The target is the transcription factor NikR nickel binding C-terminal domain-containing protein from a Planctomycetota bacterium.

Target sequence: MRDSLVDEQWQDSESEVVGVVTVVYDHEQRELSHKLTHIQHHFSQAMVSTLHVHLDEHNCLETVVLKGRSGEIKRVAEQLISAKGVKHGKLVATTTGGSLA

Starting minibinder sequence: MPSERDAIREAWELVAEILRSGRFLREFARELRRRLRERRGRDDEEEILEIAADVLNELAARVVDRAIEEAEEALRREARS

Here is the predicted structure of the unmutated complex.
């Protein structure tokens, strides 16, 4: 299923929005964890929460709740989804977020 | 009386608490099992992983939406006081 509607609605937002990114990845590939640490250190206001679930030896789920301008959220999601070892990833817009300015 | 910034911070801390809770993880496991049963065991590993990501994403977004709604209601009550 495509998420292109999210991209269109978020292109020009001046207010902060909230997105949820979930990726499936192999934790033996360290690139994703390095990117999460980097984001947390440099964009701490943008990364509100993370959740890590071990599914099995080679498959982990990571869910990241992001707050920020839509362009920033999209850029962070693309960095996570494109990381080495990521098998599947999705950014979902929440129905709210702009009123938390 | 909490400030607007404090109410917002508390809402985000609540999201983090809920997402890491055993209750949330059990709900995730329950919903994942339900969706896999509906597909009658015909999924390969890639499809199972995609379904798991979708379930987790949907449940987490619901937690975020509810926390935001509760924060907005709290701010409206504070503004009237």
């Amino acid at each position: 299923m495509r998420d292109s509607l999210v991209d269109e609605q978020w292109q020009d937002s001046e207010s902060e929005v909230v997105g949820v990114v979930t990726v499936v990845y192999d934790h033996e590939q360290r690139e994703l964890s390095h990117k999460l640490t980097h984001i947390q250190h440099h964009f701490s206001q943008a990364m509100v929460s993370t959740l890590h679930v071990h599914l099995d030896e080679h498959n982990c789920l990571e869910t990241v709740v992001l707050k920020g301008r839509s362009g920033e959220i999209k850029r962070v999601a693309e960095q996570l989804i494109s990381a080495k070892g990521v098998k599947h990833g999705k950014l979902v817009a929440t129905t709210t977020g702009g009123s938390l300015a | 009386m909490p400030s607007e910034r404090d109410a917002i911070r508390e809402a985000w801390e609540l999201v983090a608490e809920i997402l890491r809770s055993g209750r949330f993880l059990r709900e995730f496991a329950r919903e994942l099992r339900r969706r896999l049963r509906e597909r009658r065991g015909r999924d390969d590993e890639e499809e199972i992983l995609e379904i798991a990501a979708d379930v987790l994403n949907e449940l987490a977004a619901r937690v975020v939406d509810r926390a935001i709604e509760e924060a907005e209601e709290a701010l409206r009550r504070e503004a009237r006081s």

All structures and binding effects here are computed estimates, and only experiments could confirm them.

## Step 1: Arg20 and Leu25

In the starting binder, p.Arg20Phe + p.Leu25Arg is predicted to be very harmful. Originally, Arg20 on helix 1 hydrogen-bonds to the backbone of target Thr50, while Leu25 on helix 2 grazes target Leu51 and Val53. The variant cannot be placed reliably on the target. Losing the hydrogen bond and putting a charge beside hydrophobic residues could each contribute.

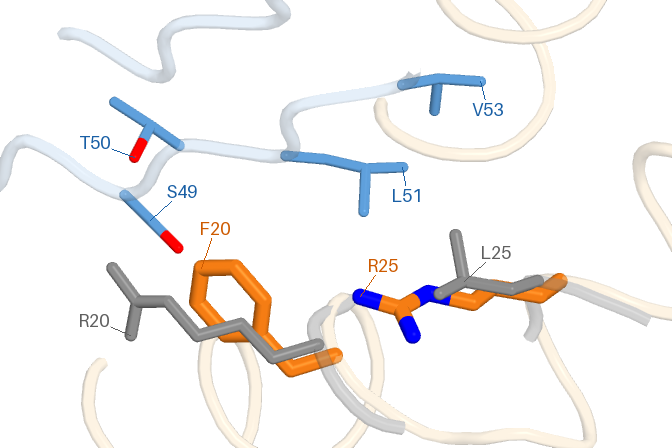
Close-up of p.Arg20Phe + p.Leu25Arg near target Thr50, Leu51 and Val53, with old side chains gray, new ones orange and target residues blue. Here and below, any dashes link polar atoms that lie close in one sampled model; the discussion ignores those that don't recur across predictions.

## Step 2: Leu25

Alone, p.Leu25Ile is predicted to be harmless. Isoleucine settles against target Leu51, which leucine only brushes, and binder Asn57 gains a hydrogen bond to the backbone of target Val20. Either aliphatic side chain seems to suit this patch. The starting design remains the running best.

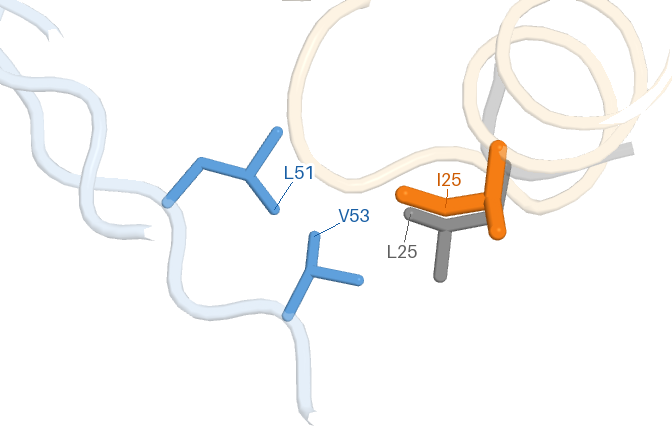
The p.Leu25Ile site with target Leu51 and Val53.

## Step 3: Glu45

The mutation p.Glu45Gln is predicted to be harmless and is not kept. Glu45, on binder helix 3, hydrogen-bonds to target Asn59 but lies near the like-charged target Asp56. Glutamine removes that charge conflict yet makes only faint contact with either residue, so the benefit and cost may cancel.

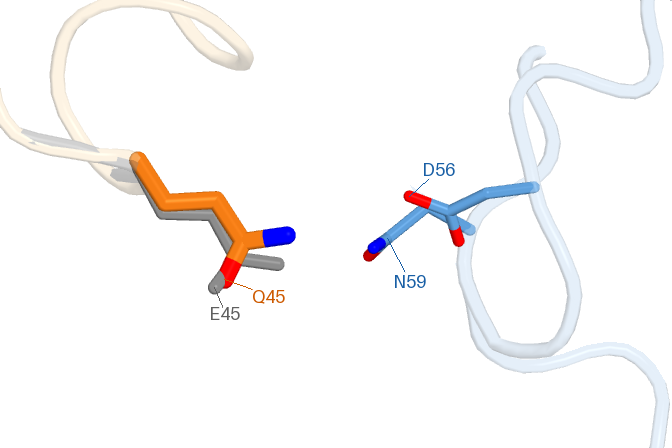
The p.Glu45Gln site with target Asp56 and Asn59.

## Step 4: Leu56

On helix 3, p.Leu56Phe is predicted to be harmful. Both side chains rest against target Thr22, Leu51, Leu61 and Thr63. With phenylalanine, however, binder Phe28 loses target Leu61, and binder Asp65 loses its hydrogen bond to the backbone of target Thr95. Despite small gains elsewhere, the ring probably fits this site less well than leucine.

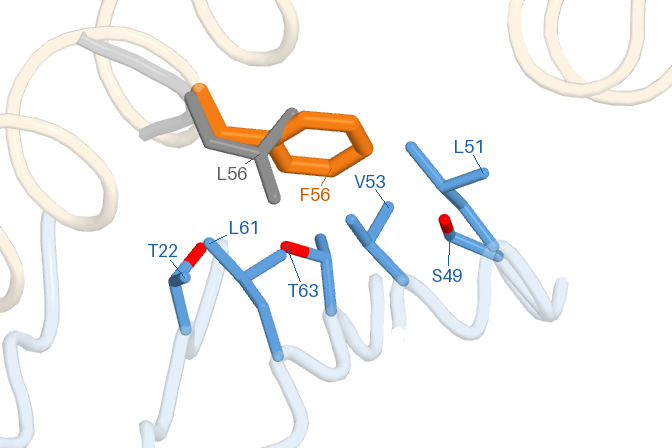
The p.Leu56Phe site with target Thr22, Leu51, Leu61 and Thr63.

## Step 5: Phe28 and Leu56

Together, p.Phe28Tyr + p.Leu56Trp is predicted to be harmful. The binder adopts a different pose. Its residue 28, on helix 2, leaves target Leu61 for Leu51 and Thr63, hydrogen-bonding to the latter, while Trp56 abandons the leucine's site for target Val20 and Val65. The larger pair may not fit the original arrangement.

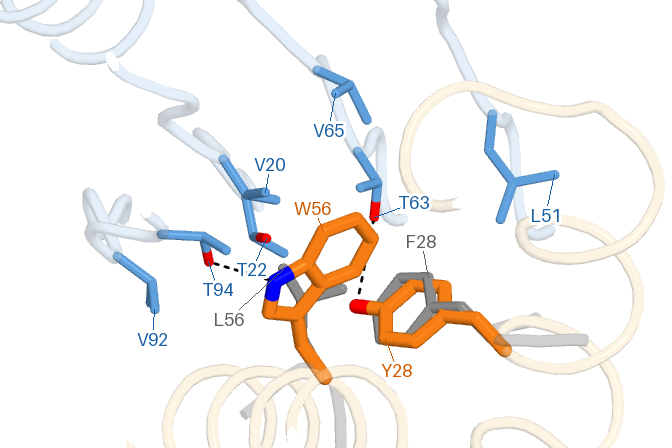
View of p.Phe28Tyr + p.Leu56Trp with target Val20, Leu51, Thr63 and Val65, the old binder laid onto the new pose.

## Step 6: Val64

Although conservative, p.Val64Ile is predicted to be harmful. Valine and isoleucine at this helix 3 position both lie against target Val18, Val65 and Thr94, so the contacts do not explain the result. The site may simply lack room for extra bulk.

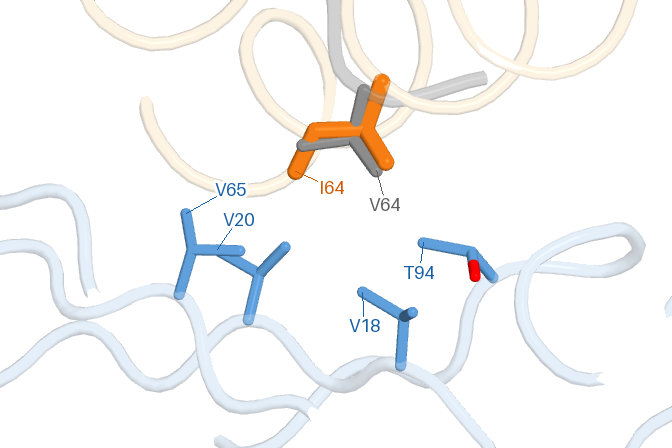
The p.Val64Ile site with target Val18, Val65 and Thr94.

## Step 7: Phe28 and Leu56

The pair p.Phe28Met + p.Leu56Met is predicted to be harmful. Met56 keeps all the leucine's partners, while residue 28 trades target Leu61 for target Val53. Flexible methionines may cost more to hold in place than the originals, though the two effects cannot be separated.

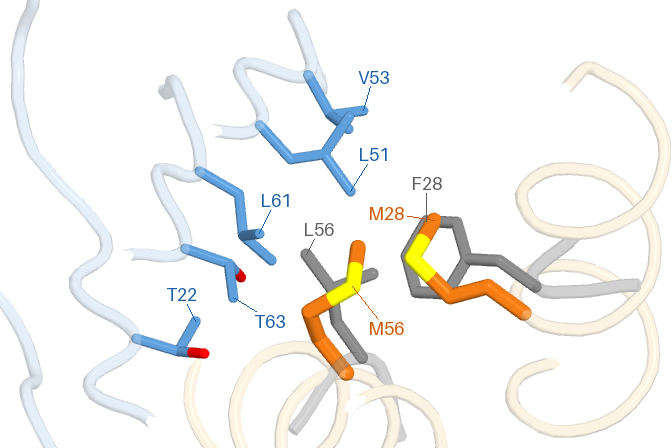
View of p.Phe28Met + p.Leu56Met with target Thr22, Leu51, Val53, Leu61 and Thr63.

## Step 8: Phe24 and Leu25

On helix 2, p.Phe24Tyr + p.Leu25Asp is predicted to be severely harmful. Phe24 normally leans on target Leu51, with Leu25 at the edge of the same patch, but the variant has no dependable binding mode. A hydroxyl and a carboxylate are both costly to bury against hydrocarbon, so either could be responsible.

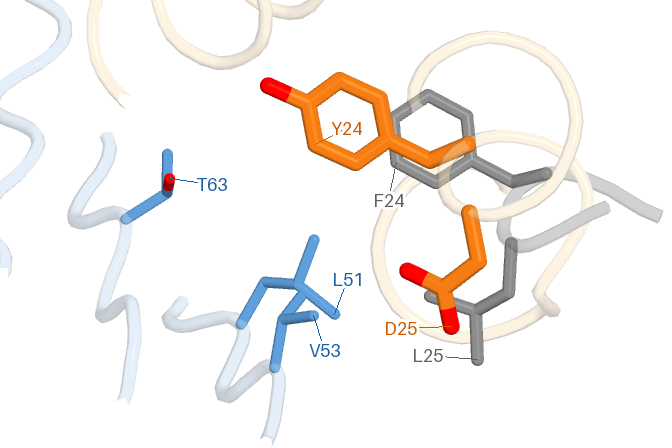
View of p.Phe24Tyr + p.Leu25Asp with target Leu51, Val53 and Thr63.

## Step 9: Ala60

By itself, p.Ala60Leu is predicted to be very harmful. Ala60 on binder helix 3 only skims target Val20 and Thr63, and with leucine no convincing complex forms. Light contact need not mean spare room: alanine probably lets the helix lie close to the target's strands.

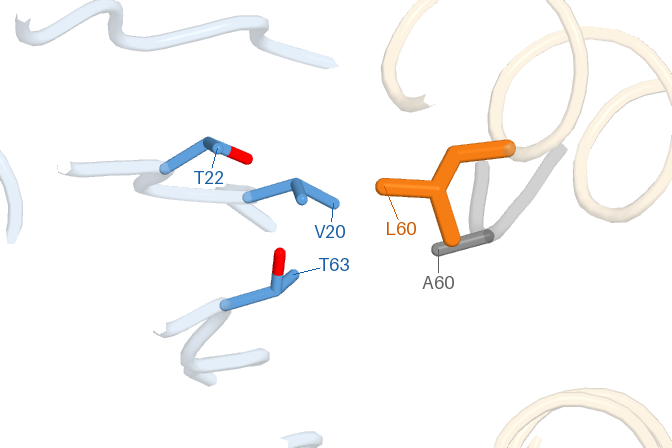
The p.Ala60Leu site with target Val20, Thr22 and Thr63.

## Step 10: Ile8 and Phe28

The combination p.Ile8Tyr + p.Phe28Leu is predicted to be strongly harmful. Ile8 on binder helix 1 rests on target Leu100, and Phe28 on target Leu61. With both replaced, the binder's placement becomes uncertain. Reshaping separate hydrophobic contacts at once may be too disruptive, but neither mutation can be singled out.

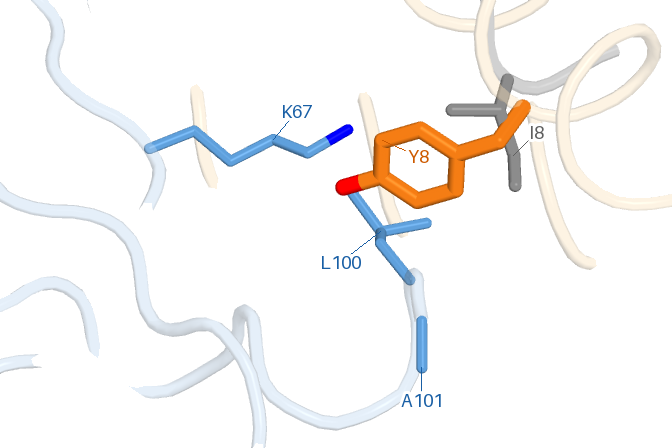
The p.Ile8Tyr site with target Lys67, Leu100 and Ala101, the variant laid onto the earlier design's pose.

## Step 11: Asp65 and Glu78

On helix 3, p.Asp65Asn + p.Glu78Leu is predicted to be helpful and becomes the running best. Asp65 hydrogen-bonds to the side chain and backbone of target Thr95, whereas Asn65 lies against target Thr94. Residue 78 makes no lasting target contact in either form. Elsewhere, the backbone of binder Glu46 gains a hydrogen bond to target His88, and binder Asn57 gains one to the backbone of target Val20. A neutral residue 65 may be easier to bury, or Leu78 may stabilize the helix.

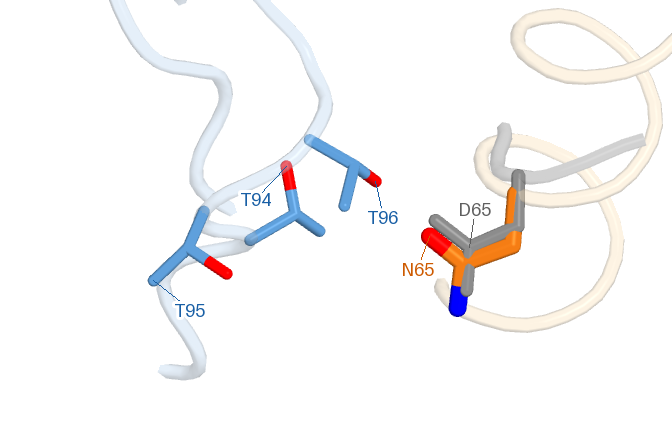
The p.Asp65Asn site with target Thr94, Thr95 and Thr96.

## Step 12: Leu19 and Phe28

Against the new running best, p.Leu19Tyr + p.Phe28Tyr is predicted to be very harmful. Leu19 on binder helix 1 lightly touches target Ser49, Leu51 and Val65, and Phe28 covers target Leu55 and Leu61. The variant finds no credible pose. Extra bulk or poorly satisfied hydroxyls at either site could explain this.

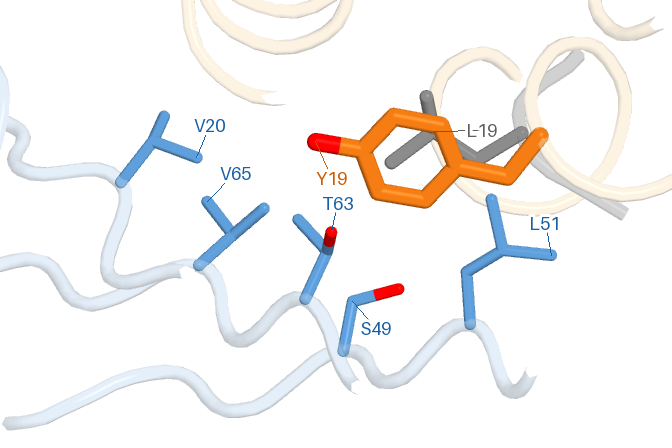
The p.Leu19Tyr site with target Ser49, Leu51 and Val65.

## Step 13: Phe24 and Ala61

The double mutation p.Phe24Ser + p.Ala61Trp is predicted to be severely harmful. Serine removes the ring that covers target Leu51, while tryptophan adds a large one on helix 3, where alanine just reaches target Val20. No reliable complex emerges, perhaps from lost hydrophobic cover, crowding or both.

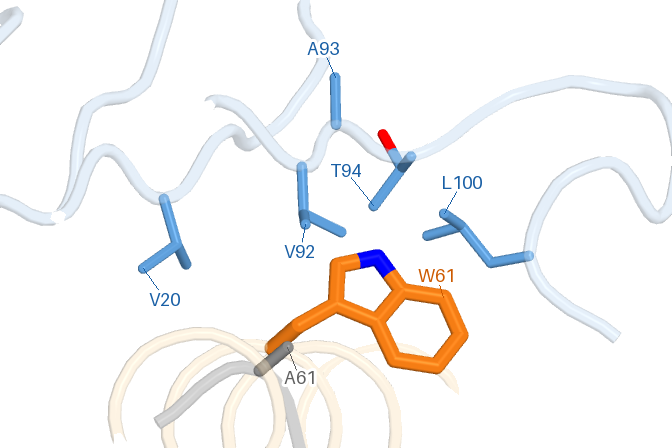
The p.Ala61Trp site with target Val20, Val92 and Thr94.

## Step 14: Asn57

On its own, p.Asn57Ala is predicted to be harmful. Asn57 on binder helix 3 hydrogen-bonds to target Thr22 and the backbone of target Val20, and rests against Thr22 and Val92. Alanine keeps only the Val92 contact. A new salt bridge from binder Glu58 to target Lys90 does not compensate, suggesting that the amide is well matched to these strands.

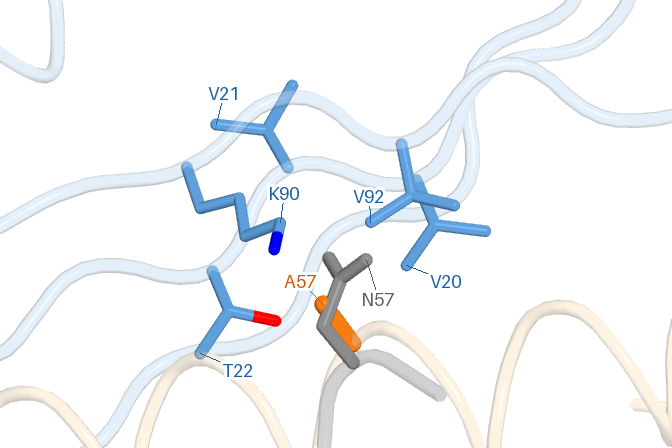
The p.Asn57Ala site with target Val20, Thr22, Lys90 and Val92.

## Step 15: Leu14

On helix 1, p.Leu14Arg is predicted to be helpful and joins the running best. Neither side chain engages the target consistently, though binder Val64 now reaches target Val20. The effect is presumably indirect: arginine may suit an exposed position better than leucine, or pair with the binder's nearby glutamates.

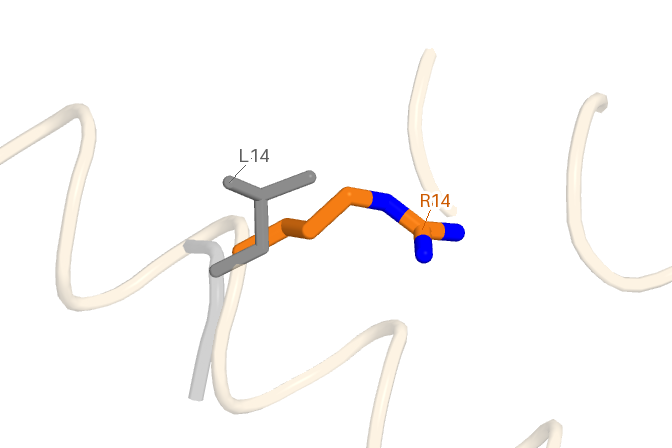
The p.Leu14Arg site, with no target residue close enough to be drawn.

## Step 16: Ala61

Here p.Ala61Leu is predicted to be harmless and is not carried forward. Alanine skims target Val20 and Val92, whereas leucine presses against both and adds target Thr94. Among other shifts, binder Trp12 loses target Leu100 and binder Val64 loses target Val20. Unlike position 60, this position accepts leucine, but the local gain seems to be offset elsewhere.

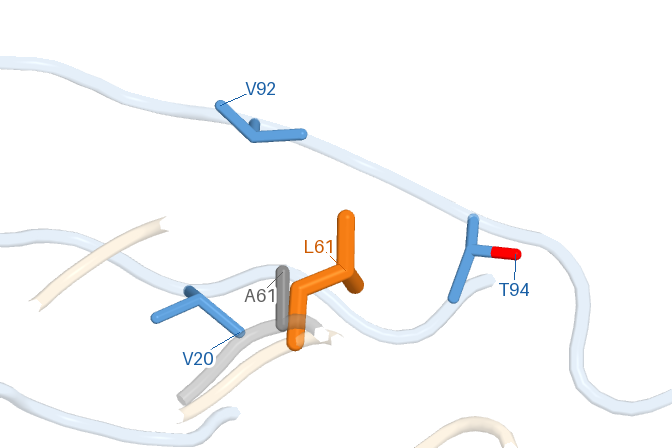
The p.Ala61Leu site with target Val20, Val92 and Thr94.

## Step 17: Glu58 and Glu72

On helix 3, p.Glu58Lys + p.Glu72Asn is predicted to be harmful. In the running best, Glu58 forms a salt bridge with target Lys90 and Glu72 hydrogen-bonds to target Ser99. Lys58 has no stable partner, Asn72 only brushes target Gly97 and Leu100, and binder Trp12 lets go of Leu100. Both the charge reversal near Lys90 and the shorter reach of residue 72 are plausible causes.

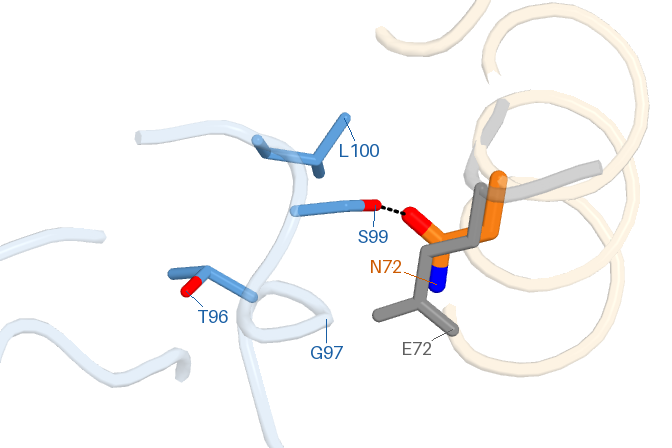
The p.Glu72Asn site with target Gly97, Ser99 and Leu100.

## Step 18: Ala53 and Asn65

Also on helix 3, p.Ala53Val + p.Asn65Ala is predicted to be helpful and gives the new running best. Ala53 only grazes target Thr22, Val24, Leu61 and His88, while valine sits firmly against Thr22, Val24, His88 and Gly89. Binder Ala52 also gains contact with target Leu61. Residue 65 stays at the fringe of target Thr94. Filling a shallow hollow with valine is the likelier explanation, although alanine's preference for helices could contribute.

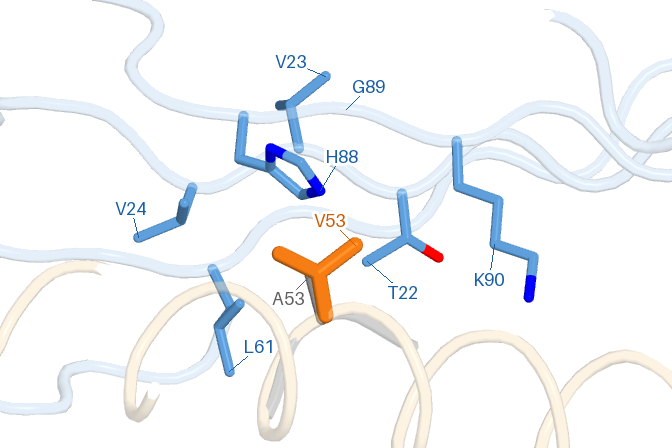
The p.Ala53Val site with target Thr22, Val24, His88 and Gly89.

## Step 19: Leu19 and Asn57

The pair p.Leu19Met + p.Asn57Asp is predicted to be very harmful. Met19 lies against target Leu51 and Thr63, making firmer contact than leucine. Asp57 retains the hydrogen bond to the side chain of target Thr22 and exchanges the bond to the Val20 backbone for bonds to the Thr22 and Val92 backbones. Binder Ala52 loses target Leu61, but the contacts hardly account for so large a drop. Burying a carboxylate may cost more than its hydrogen bonds repay, though Met19 could share the blame.

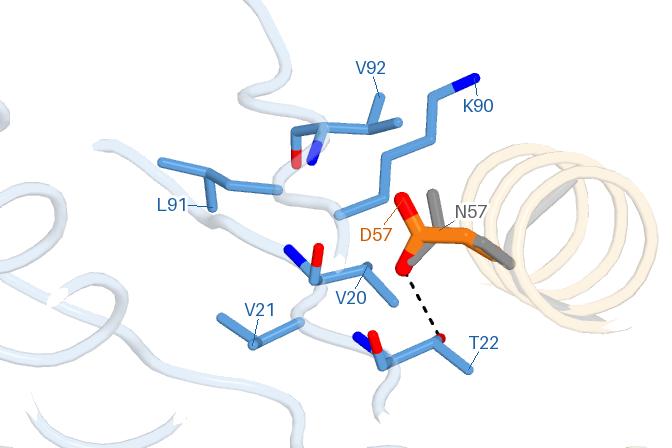
The p.Asn57Asp site with target Val20, Thr22, Lys90 and Val92.

## The overall best design

The best design comes from step 18 and is predicted to bind far better than the start, with a confidently modelled interface. It carries p.Leu14Arg + p.Ala53Val + p.Asp65Ala + p.Glu78Leu.

Final sequence: MPSERDAIREAWERVAEILRSGRFLREFARELRRRLRERRGRDDEEEILEIAVDVLNELAARVVARAIEEAEEALRRLARS

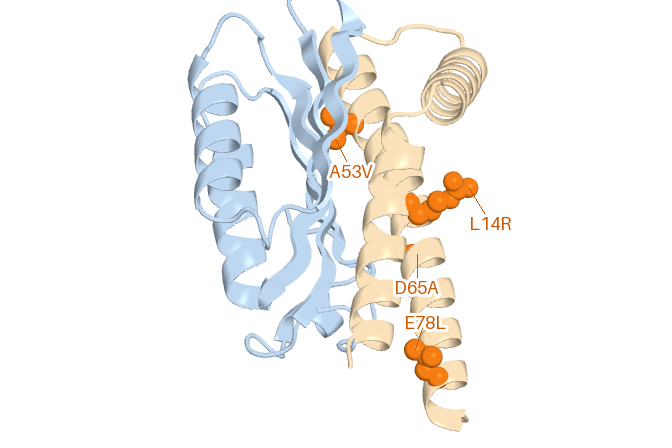
The whole final complex, with the target pale blue, the binder pale orange and side chains that differ from the start as orange spheres.

## What the target wants

The predictions favor a helix lying close along the target's strands, with modestly sized hydrophobic side chains. On binder helix 3, Leu49 meets target Val24, Val53 fills the space by target Thr22 and His88, Leu56 covers target Leu51 and Leu61, and Val64 meets target Val18 and Val65. Binder Phe24 and Phe28 add aromatic cover for target Leu51 and Leu61, although their replacements are tested only in pairs. Binder Ile8, Trp12, Ile68 and Ala71 gather around target Leu100.

Among polar residues, the models favor a neutral amide at binder position 57, hydrogen-bonded to target Thr22 and the Val20 backbone. Binder Asp54 supplies a salt bridge to target Lys90, while position 65 does well uncharged. Away from the target, arginine is preferred to leucine at position 14.

The predictions argue against added bulk at binder positions 56, 60 and 64, and against alanine at 57. Paired mutations also suggest avoiding charge at 25 and 57 and lysine at 58. Extra contacts alone are no reason to expect tighter binding.